Mutational analysis of a minibinder designed against GarA

The target was the bacterial glycogen accumulation regulator GarA: MNEYQSSEVETDESRACLVLEDGGRLELTGDEIVIGRMDPLEDIHPDIDLGALGGLEMGVSRRHAAIFLEDEKFSLEDLGSANGTIINRERVQAGDRVTLNEGDVIYLGRFKAVFQASHNDGGSL

The starting binder was: PLENMSRPARALYLALRKYDSDMGERFARRYLRVGSREEGRRLIQLYLDYFPSLREEYEEIKRQ

Here is the predicted structure of the unmutated complex.
């Protein structure tokens, strides 16, 4: 019986996701996640590319926002987007880093997503 | 840059710049350097493949 079978599961440390209006989920892995949509002629692209999901038409910038994981807390910063970022009906000011909490509703331009901090329904009342 | 573009290229340029003018200009600069009609068509298709939801607007502009 081997104890290291499956080599400890190479989990990507995903502790959160963005839930889309259609129920789709975008995993948030790593300590800094850049969200935007790609320019096809560029060699560098965001960590989460919303281009295939209608992001261009919904006003998502190439580098729209970043989500950070620091000290076990998630935060969001708008990276100078053209159409802005809104969290729970409040605009994120340029240069501000805003704490994200379970259930926060985020608009990148007109692209809507909901922040969830766990894989399962783990939220307490 | 419009007077040196095919109708499909002009339509894509206009569709792109509606949402991102820098990307539209980048497309235009690259398009004007293609060496063949086929290269031009492939460049247009590259953008339409990356942004499939843009196709309807592209086709509408192209018809004009």
């Amino acid at each position: 019986m081997n104890e290291y079978q499956s080599s400890e599961v190479e989990t990507d440390e995903s502790r959160a996701c963005l839930v889309l209006e259609d129920g789709g989920r975008l995993e948030l892995t790593g300590d800094e996640i850049v969200i935007g949509r790609m320019d096809p002629l560029e060699d560098i692209h965001p960590d989460i590319d919303l281009g295939a999901l209608g992001g261009l038409e919904m006003g998502v910038s190439r580098r729209h926002a970043a989500i950070f994981l620091e000290d076990e807390k998630f935060s969001l910063e708008d990276l100078g987007s053209a159409n802005g970022t809104i969290i729970n009906r409040e605009r994120v000011q340029a240069g501000d880093r805003v704490t994200l909490n379970e259930g926060d509703v985020i608009y990148l331009g007109r692209f809507k997503a909901v922040f969830q901090a766990s894989h399962n329904d783990g939220g307490s009342l | 840059p419009l007077e040196n573009m095919s109708r499909p290229a002009r339509a894509l340029y206009l569709a792109l710049r509606k949402y991102d003018s820098d990307m539209g200009e980048r497309f235009a600069r690259r398009y004007l350097r293609v060496g063949s009609r086929e290269e031009g068509r492939r460049l247009i298709q590259l953008y339409l493949d990356y942004f499939p939801s843009l196709r309807e607007e592209y086709e509408e502009i192209k018809r004009q």

All structures were predicted, and every statement about binding rests on scoring their interfaces rather than on measurement.

1. The first round made Ser53→Thr in helix 4 of the binder, which as yet had no reliable placement on GarA. The variant ranked far better and became the reference. Thr53 packed against target Gly54 and hydrogen-bonded to target Glu57. Threonine keeps serine's hydroxyl and adds a methyl group, which probably improved the fit against the backbone left exposed by glycine.

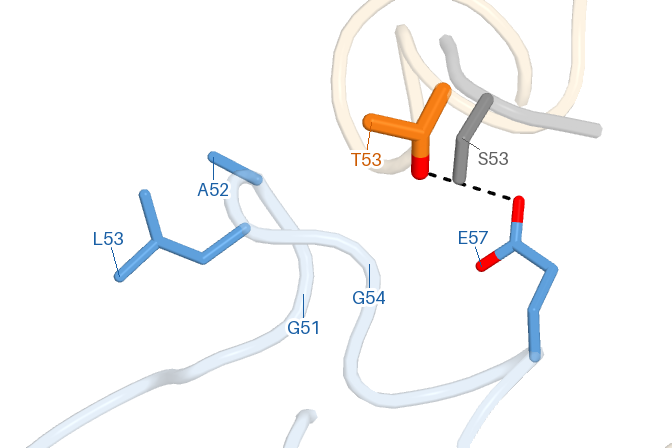
Ser53→Thr beside target Gly54 and Glu57, with the old side chain gray, the new one orange and target residues blue. Throughout, dashed lines are the polar contacts of just the one model drawn; the discussion ignores those that don't recur across predictions.

2. Thr53→Leu replaced the side chain that met target Gly54 and Glu57. It was predicted to be strongly deleterious, leaving no dependable binding mode. Leucine is larger and lacks a hydroxyl; taken with the serine result, this suggested that the site needs both a hydrogen bond and modest bulk.

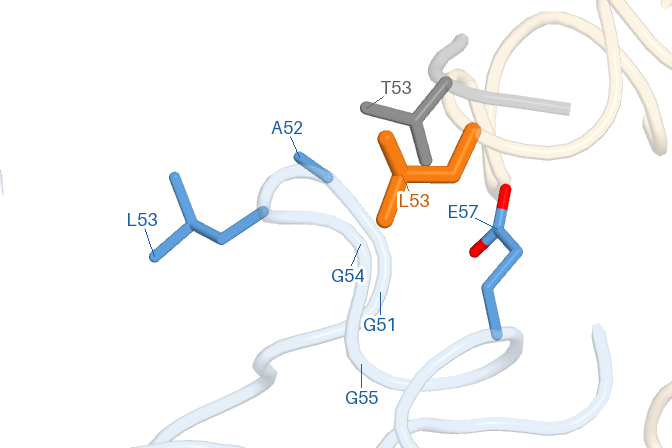
Thr53→Leu overlaid on the reference pose, near target Gly54 and Glu57.

3. Arg41→Glu + Ile44→Val + Tyr50→Thr altered helix 3. Of the three original residues, only Tyr50 touched GarA consistently, at Met38 and Pro40. The variant ranked far worse and could not be placed with confidence. Losing the aromatic ring was a plausible cause, although this round did not isolate it.

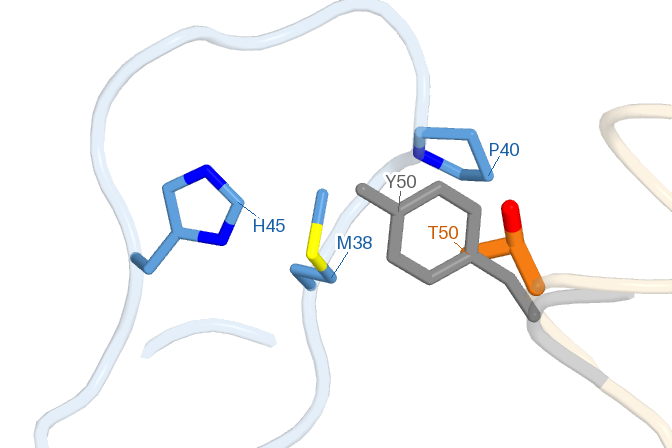
Tyr50→Thr overlaid on the reference pose, with target Met38, Pro40 and His45.

4. In Met23→Leu + Val34→Met + Asp49→Asn, the helix 2 methionine had rested against target Asp39 and Leu56, while the other two residues had no stable contact. The combination was computed to be highly unfavorable. Its pose was uncertain, and the loss could not be assigned to any one mutation.

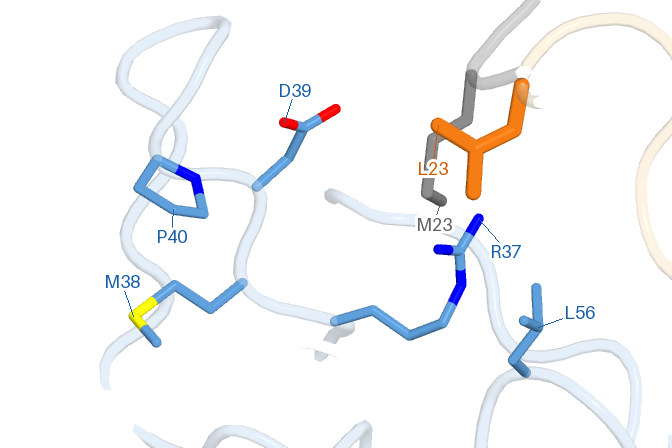
Met23→Leu among target residues including Asp39 and Leu56.

5. Tyr19→Val + Leu46→Met + Tyr47→Met changed three interface residues. Tyr19, in helix 1, had lain against target Leu56 and Glu57. In helix 3, Leu46 and Tyr47 had shared target Pro40, with Tyr47 also touching target Leu41 and hydrogen-bonding to target Asp39. The variant was far inferior by the score. No convincing complex emerged, perhaps because two nonpolar patches were disturbed together.

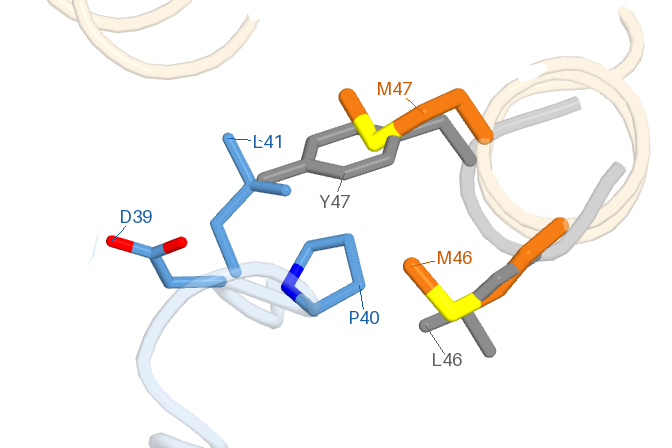
Tyr47→Met + Leu46→Met beside target Asp39, Pro40 and Leu41.

6. Arg26→Tyr exchanged a helix 2 residue that formed a salt bridge with target Asp39 and touched target Leu41, while lying near the like charge of target Arg62. The variant was predicted to bind far worse and had no settled pose. Any relief of repulsion was apparently outweighed by the lost salt bridge or a poorly fitting ring.

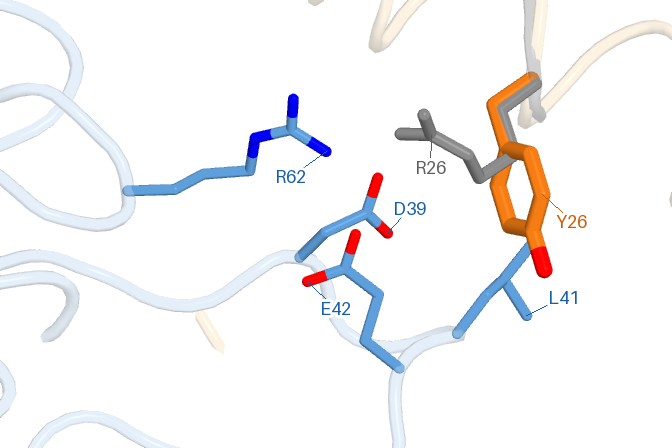
Arg26→Tyr overlaid on the reference pose, with target Asp39, Leu41, Glu42 and Arg62.

7. Tyr47→Phe removed the hydroxyl bonded to target Asp39 from the ring covering target Pro40 and Leu41. The variant ranked worse. Phe47 kept the ring contacts and binder Asp20 reached target Leu56, but binder Tyr19 and Met23 lost their contacts with target Leu56 and Asp39, respectively. The hydrogen bond seemed to help in this background.

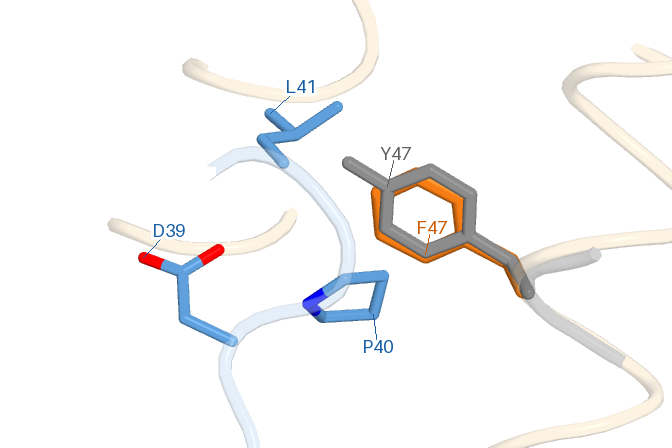
Tyr47→Phe with target Asp39, Pro40 and Leu41.

8. Tyr50→Leu put an aliphatic side chain where the ring had met target Met38 and Pro40. It was computed to be unfavorable. Leu50 retained only the proline contact. Binder Arg26 lost its salt bridge and its contact with target Leu41, and binder Met23 left target Asp39. These losses presumably outweighed a new salt bridge from binder Arg30 to target Glu42 and new packing of binder Asp20 and Leu46 against target Leu56 and Leu41, respectively.

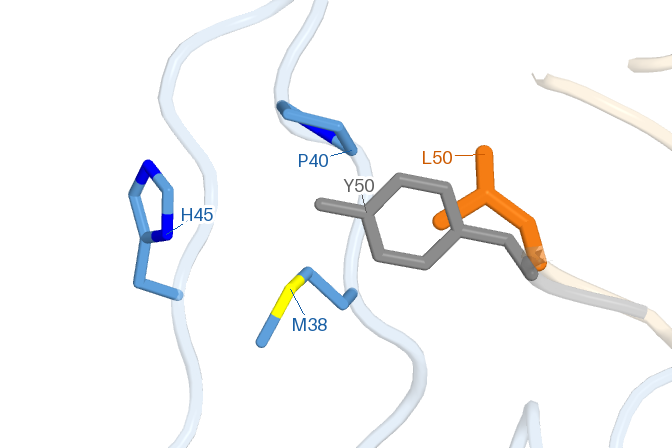
Tyr50→Leu with target Met38, Pro40 and His45.

9. Arg26→Phe + Leu43→Asn + Tyr50→Phe replaced the partner of target Asp39, a helix 3 leucine that grazed target Leu41, and the tyrosine over target Met38 and Pro40. The set was predicted to be strongly deleterious, with no reliable pose. As in round 6, an aromatic residue at binder position 26 may have been responsible, though the other mutations could have contributed.

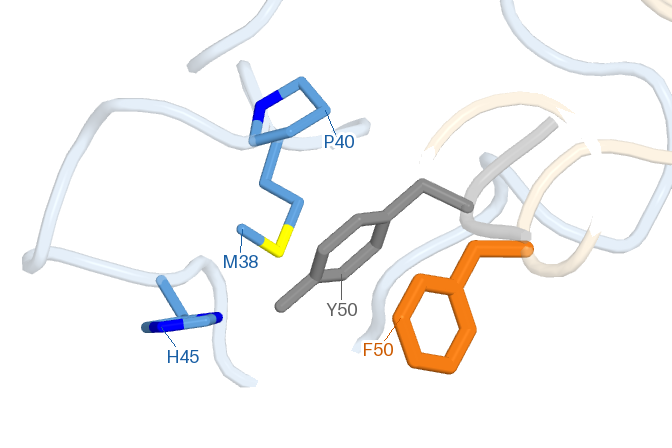
Tyr50→Phe overlaid on the reference pose, near target Met38, Pro40 and His45.

10. Arg30→Ala + Leu46→Arg + Leu54→Tyr spanned helices 2 to 4. The original residues had touched target Leu41, Pro40 and Glu57, respectively, the last also through a backbone hydrogen bond. The variant ranked far worse, and its position on GarA was unresolved. Placing a charge against the nonpolar proline was one possible cause among several.

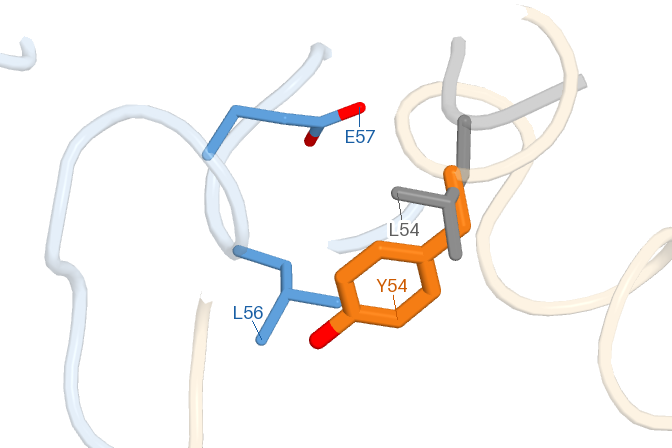
Leu54→Tyr overlaid on the reference pose, with target Leu56 and Glu57.

11. Met23→Leu was next made alone, at the position contacting target Asp39 and Leu56. It was inferior by the score. Leu23 kept both partners, so the contacts did not explain the decline.

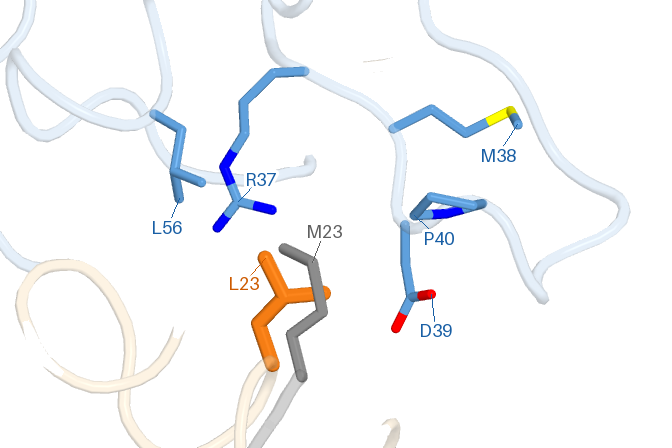
Met23→Leu with target Arg37, Met38, Asp39, Pro40 and Leu56.

12. Leu16→Pro + Asp20→Glu + Arg30→Glu affected a helix 1 residue in marginal contact with target Leu56, a loop residue salt-bridged to target Arg37, and the arginine on target Leu41. The variant was predicted to bind far worse and lacked a well-defined pose. Proline may have distorted the helix, and the charge reversal at binder position 30 may have suited the nearby acidic target loop poorly.

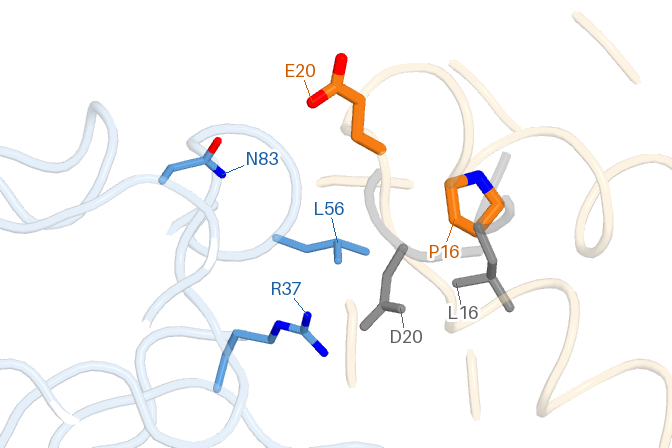
Asp20→Glu + Leu16→Pro overlaid on the reference pose, with target Arg37, Leu56 and Asn83.

13. Tyr50→Thr, on its own, shortened the side chain lying over target Met38 and Pro40. It was computed to be highly unfavorable, and no trustworthy complex was obtained. This background probably depended on the ring's packing, whose loss could have sufficed to explain round 3.

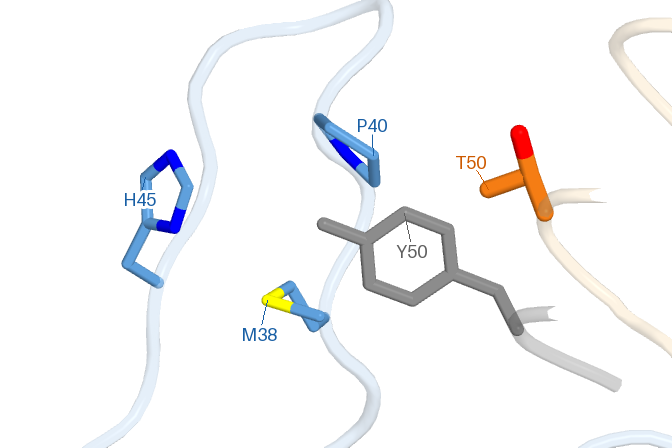
Tyr50→Thr beside target Met38, Pro40 and His45.

14. Met23→Leu + Arg41→Glu + Tyr50→Thr was applied to the reference, which still carried only Ser53→Thr. Met23 had touched target Asp39 and Leu56, Tyr50 had covered target Met38 and Pro40, and Arg41 had no persistent partner on GarA. The variant ranked better and became the new reference. Leu23 kept only target Leu56, Thr50 kept only target Pro40, and Glu41 made no lasting contact, none of which explained the gain. Since the mutations at 23 and 50 had each ranked worse alone, they may have compensated for one another or been helped indirectly by Glu41. That residue had not, however, rescued Thr50 in round 3.

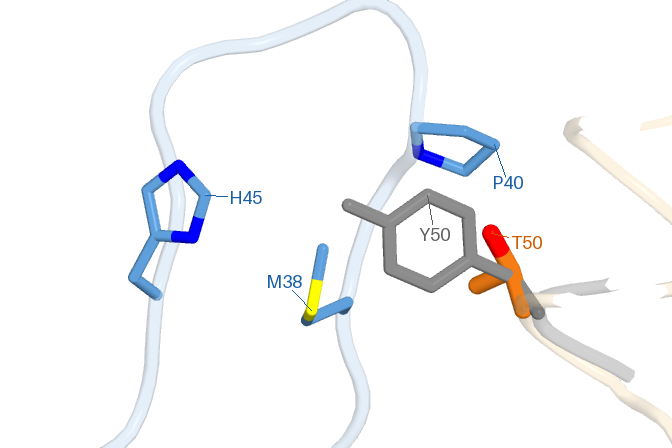
Tyr50→Thr with target Met38, Pro40 and His45.

15. Tyr47→Phe was repeated in this reference, where Tyr47 lay against target Pro40 and Leu41 without a hydrogen bond to target Asp39. The mutation was predicted to be beneficial and was carried forward. Phe47 preserved the packing, and binder Thr50 gained contact with target Met38. In contrast to round 7, the hydroxyl had no target partner, so removing it probably cost little and left a better match to the nonpolar surface.

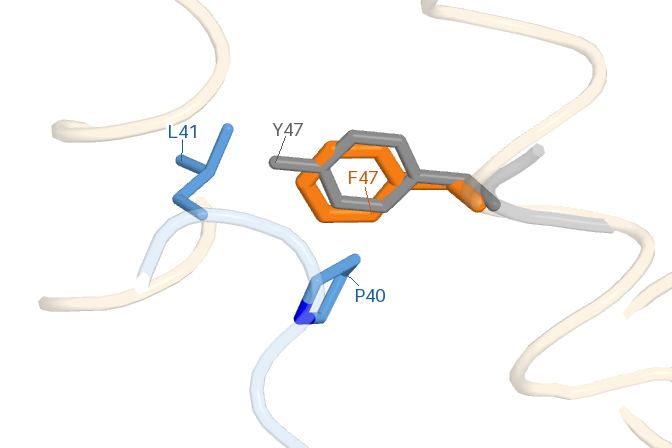
Tyr47→Phe beside target Pro40 and Leu41.

16. Arg30→Ala truncated the helix 2 side chain resting on target Leu41. It was predicted to be about neutral, and the reference was retained. Ala30 only brushed that leucine, suggesting that the arginine's packing had contributed little.

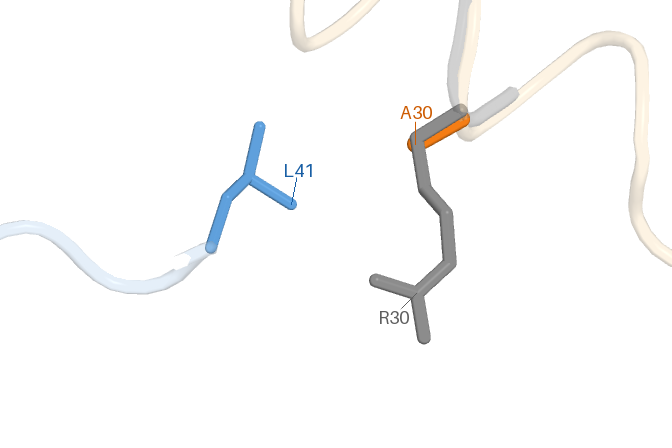
Arg30→Ala beside target Leu41.

The best design was that of round 15, carrying Met23→Leu + Arg41→Glu + Tyr47→Phe + Tyr50→Thr + Ser53→Thr. It ranked far better than the start, and its interface was predicted with confidence. Its sequence was: PLENMSRPARALYLALRKYDSDLGERFARRYLRVGSREEGERLIQLFLDTFPTLREEYEEIKRQ

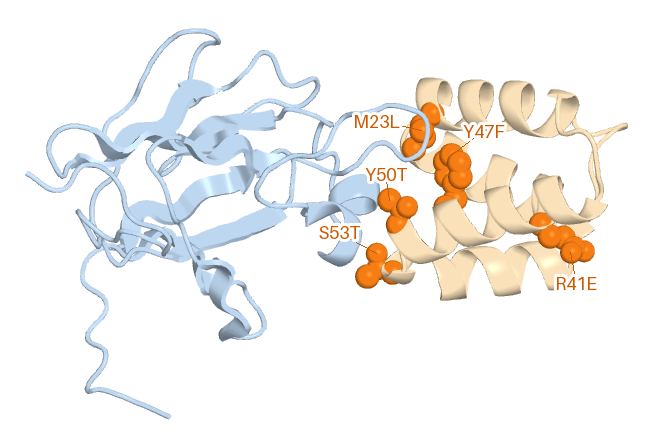
The final complex, with the target pale blue, the binder pale orange and side chains that differ from the start as orange spheres.

Against GarA, the predictions most clearly favored threonine at binder position 53, where it hydrogen-bonded to target Glu57 and the backbone of target Gly54. They also favored nonpolar packing over two patches. Binder Leu46, Phe47 and Thr50 together covered target Met38, Pro40 and Leu41, while binder Tyr19, Leu23 and Leu54 covered target Leu56 and Glu57. Binder Phe51 bridged the patches and binder Pro52 met target Ala52, although neither was varied. Complementary charges completed the modelled interface, with binder Asp20 paired to target Arg37 and binder Arg26 to target Asp39 and Glu42. Binder positions 19, 20, 46 and 54 were changed only in combinations, so their individual needs remained uncertain, whereas position 30 tolerated alanine.

The predictions disfavored serine or leucine at binder position 53, an aromatic replacement for Arg26 and, less certainly, proline within helix 1. Other preferences depended on context: Leu23 and Thr50 were favored only together, alongside Glu41, and phenylalanine outranked tyrosine at position 47 only once the hydroxyl had no partner on the target.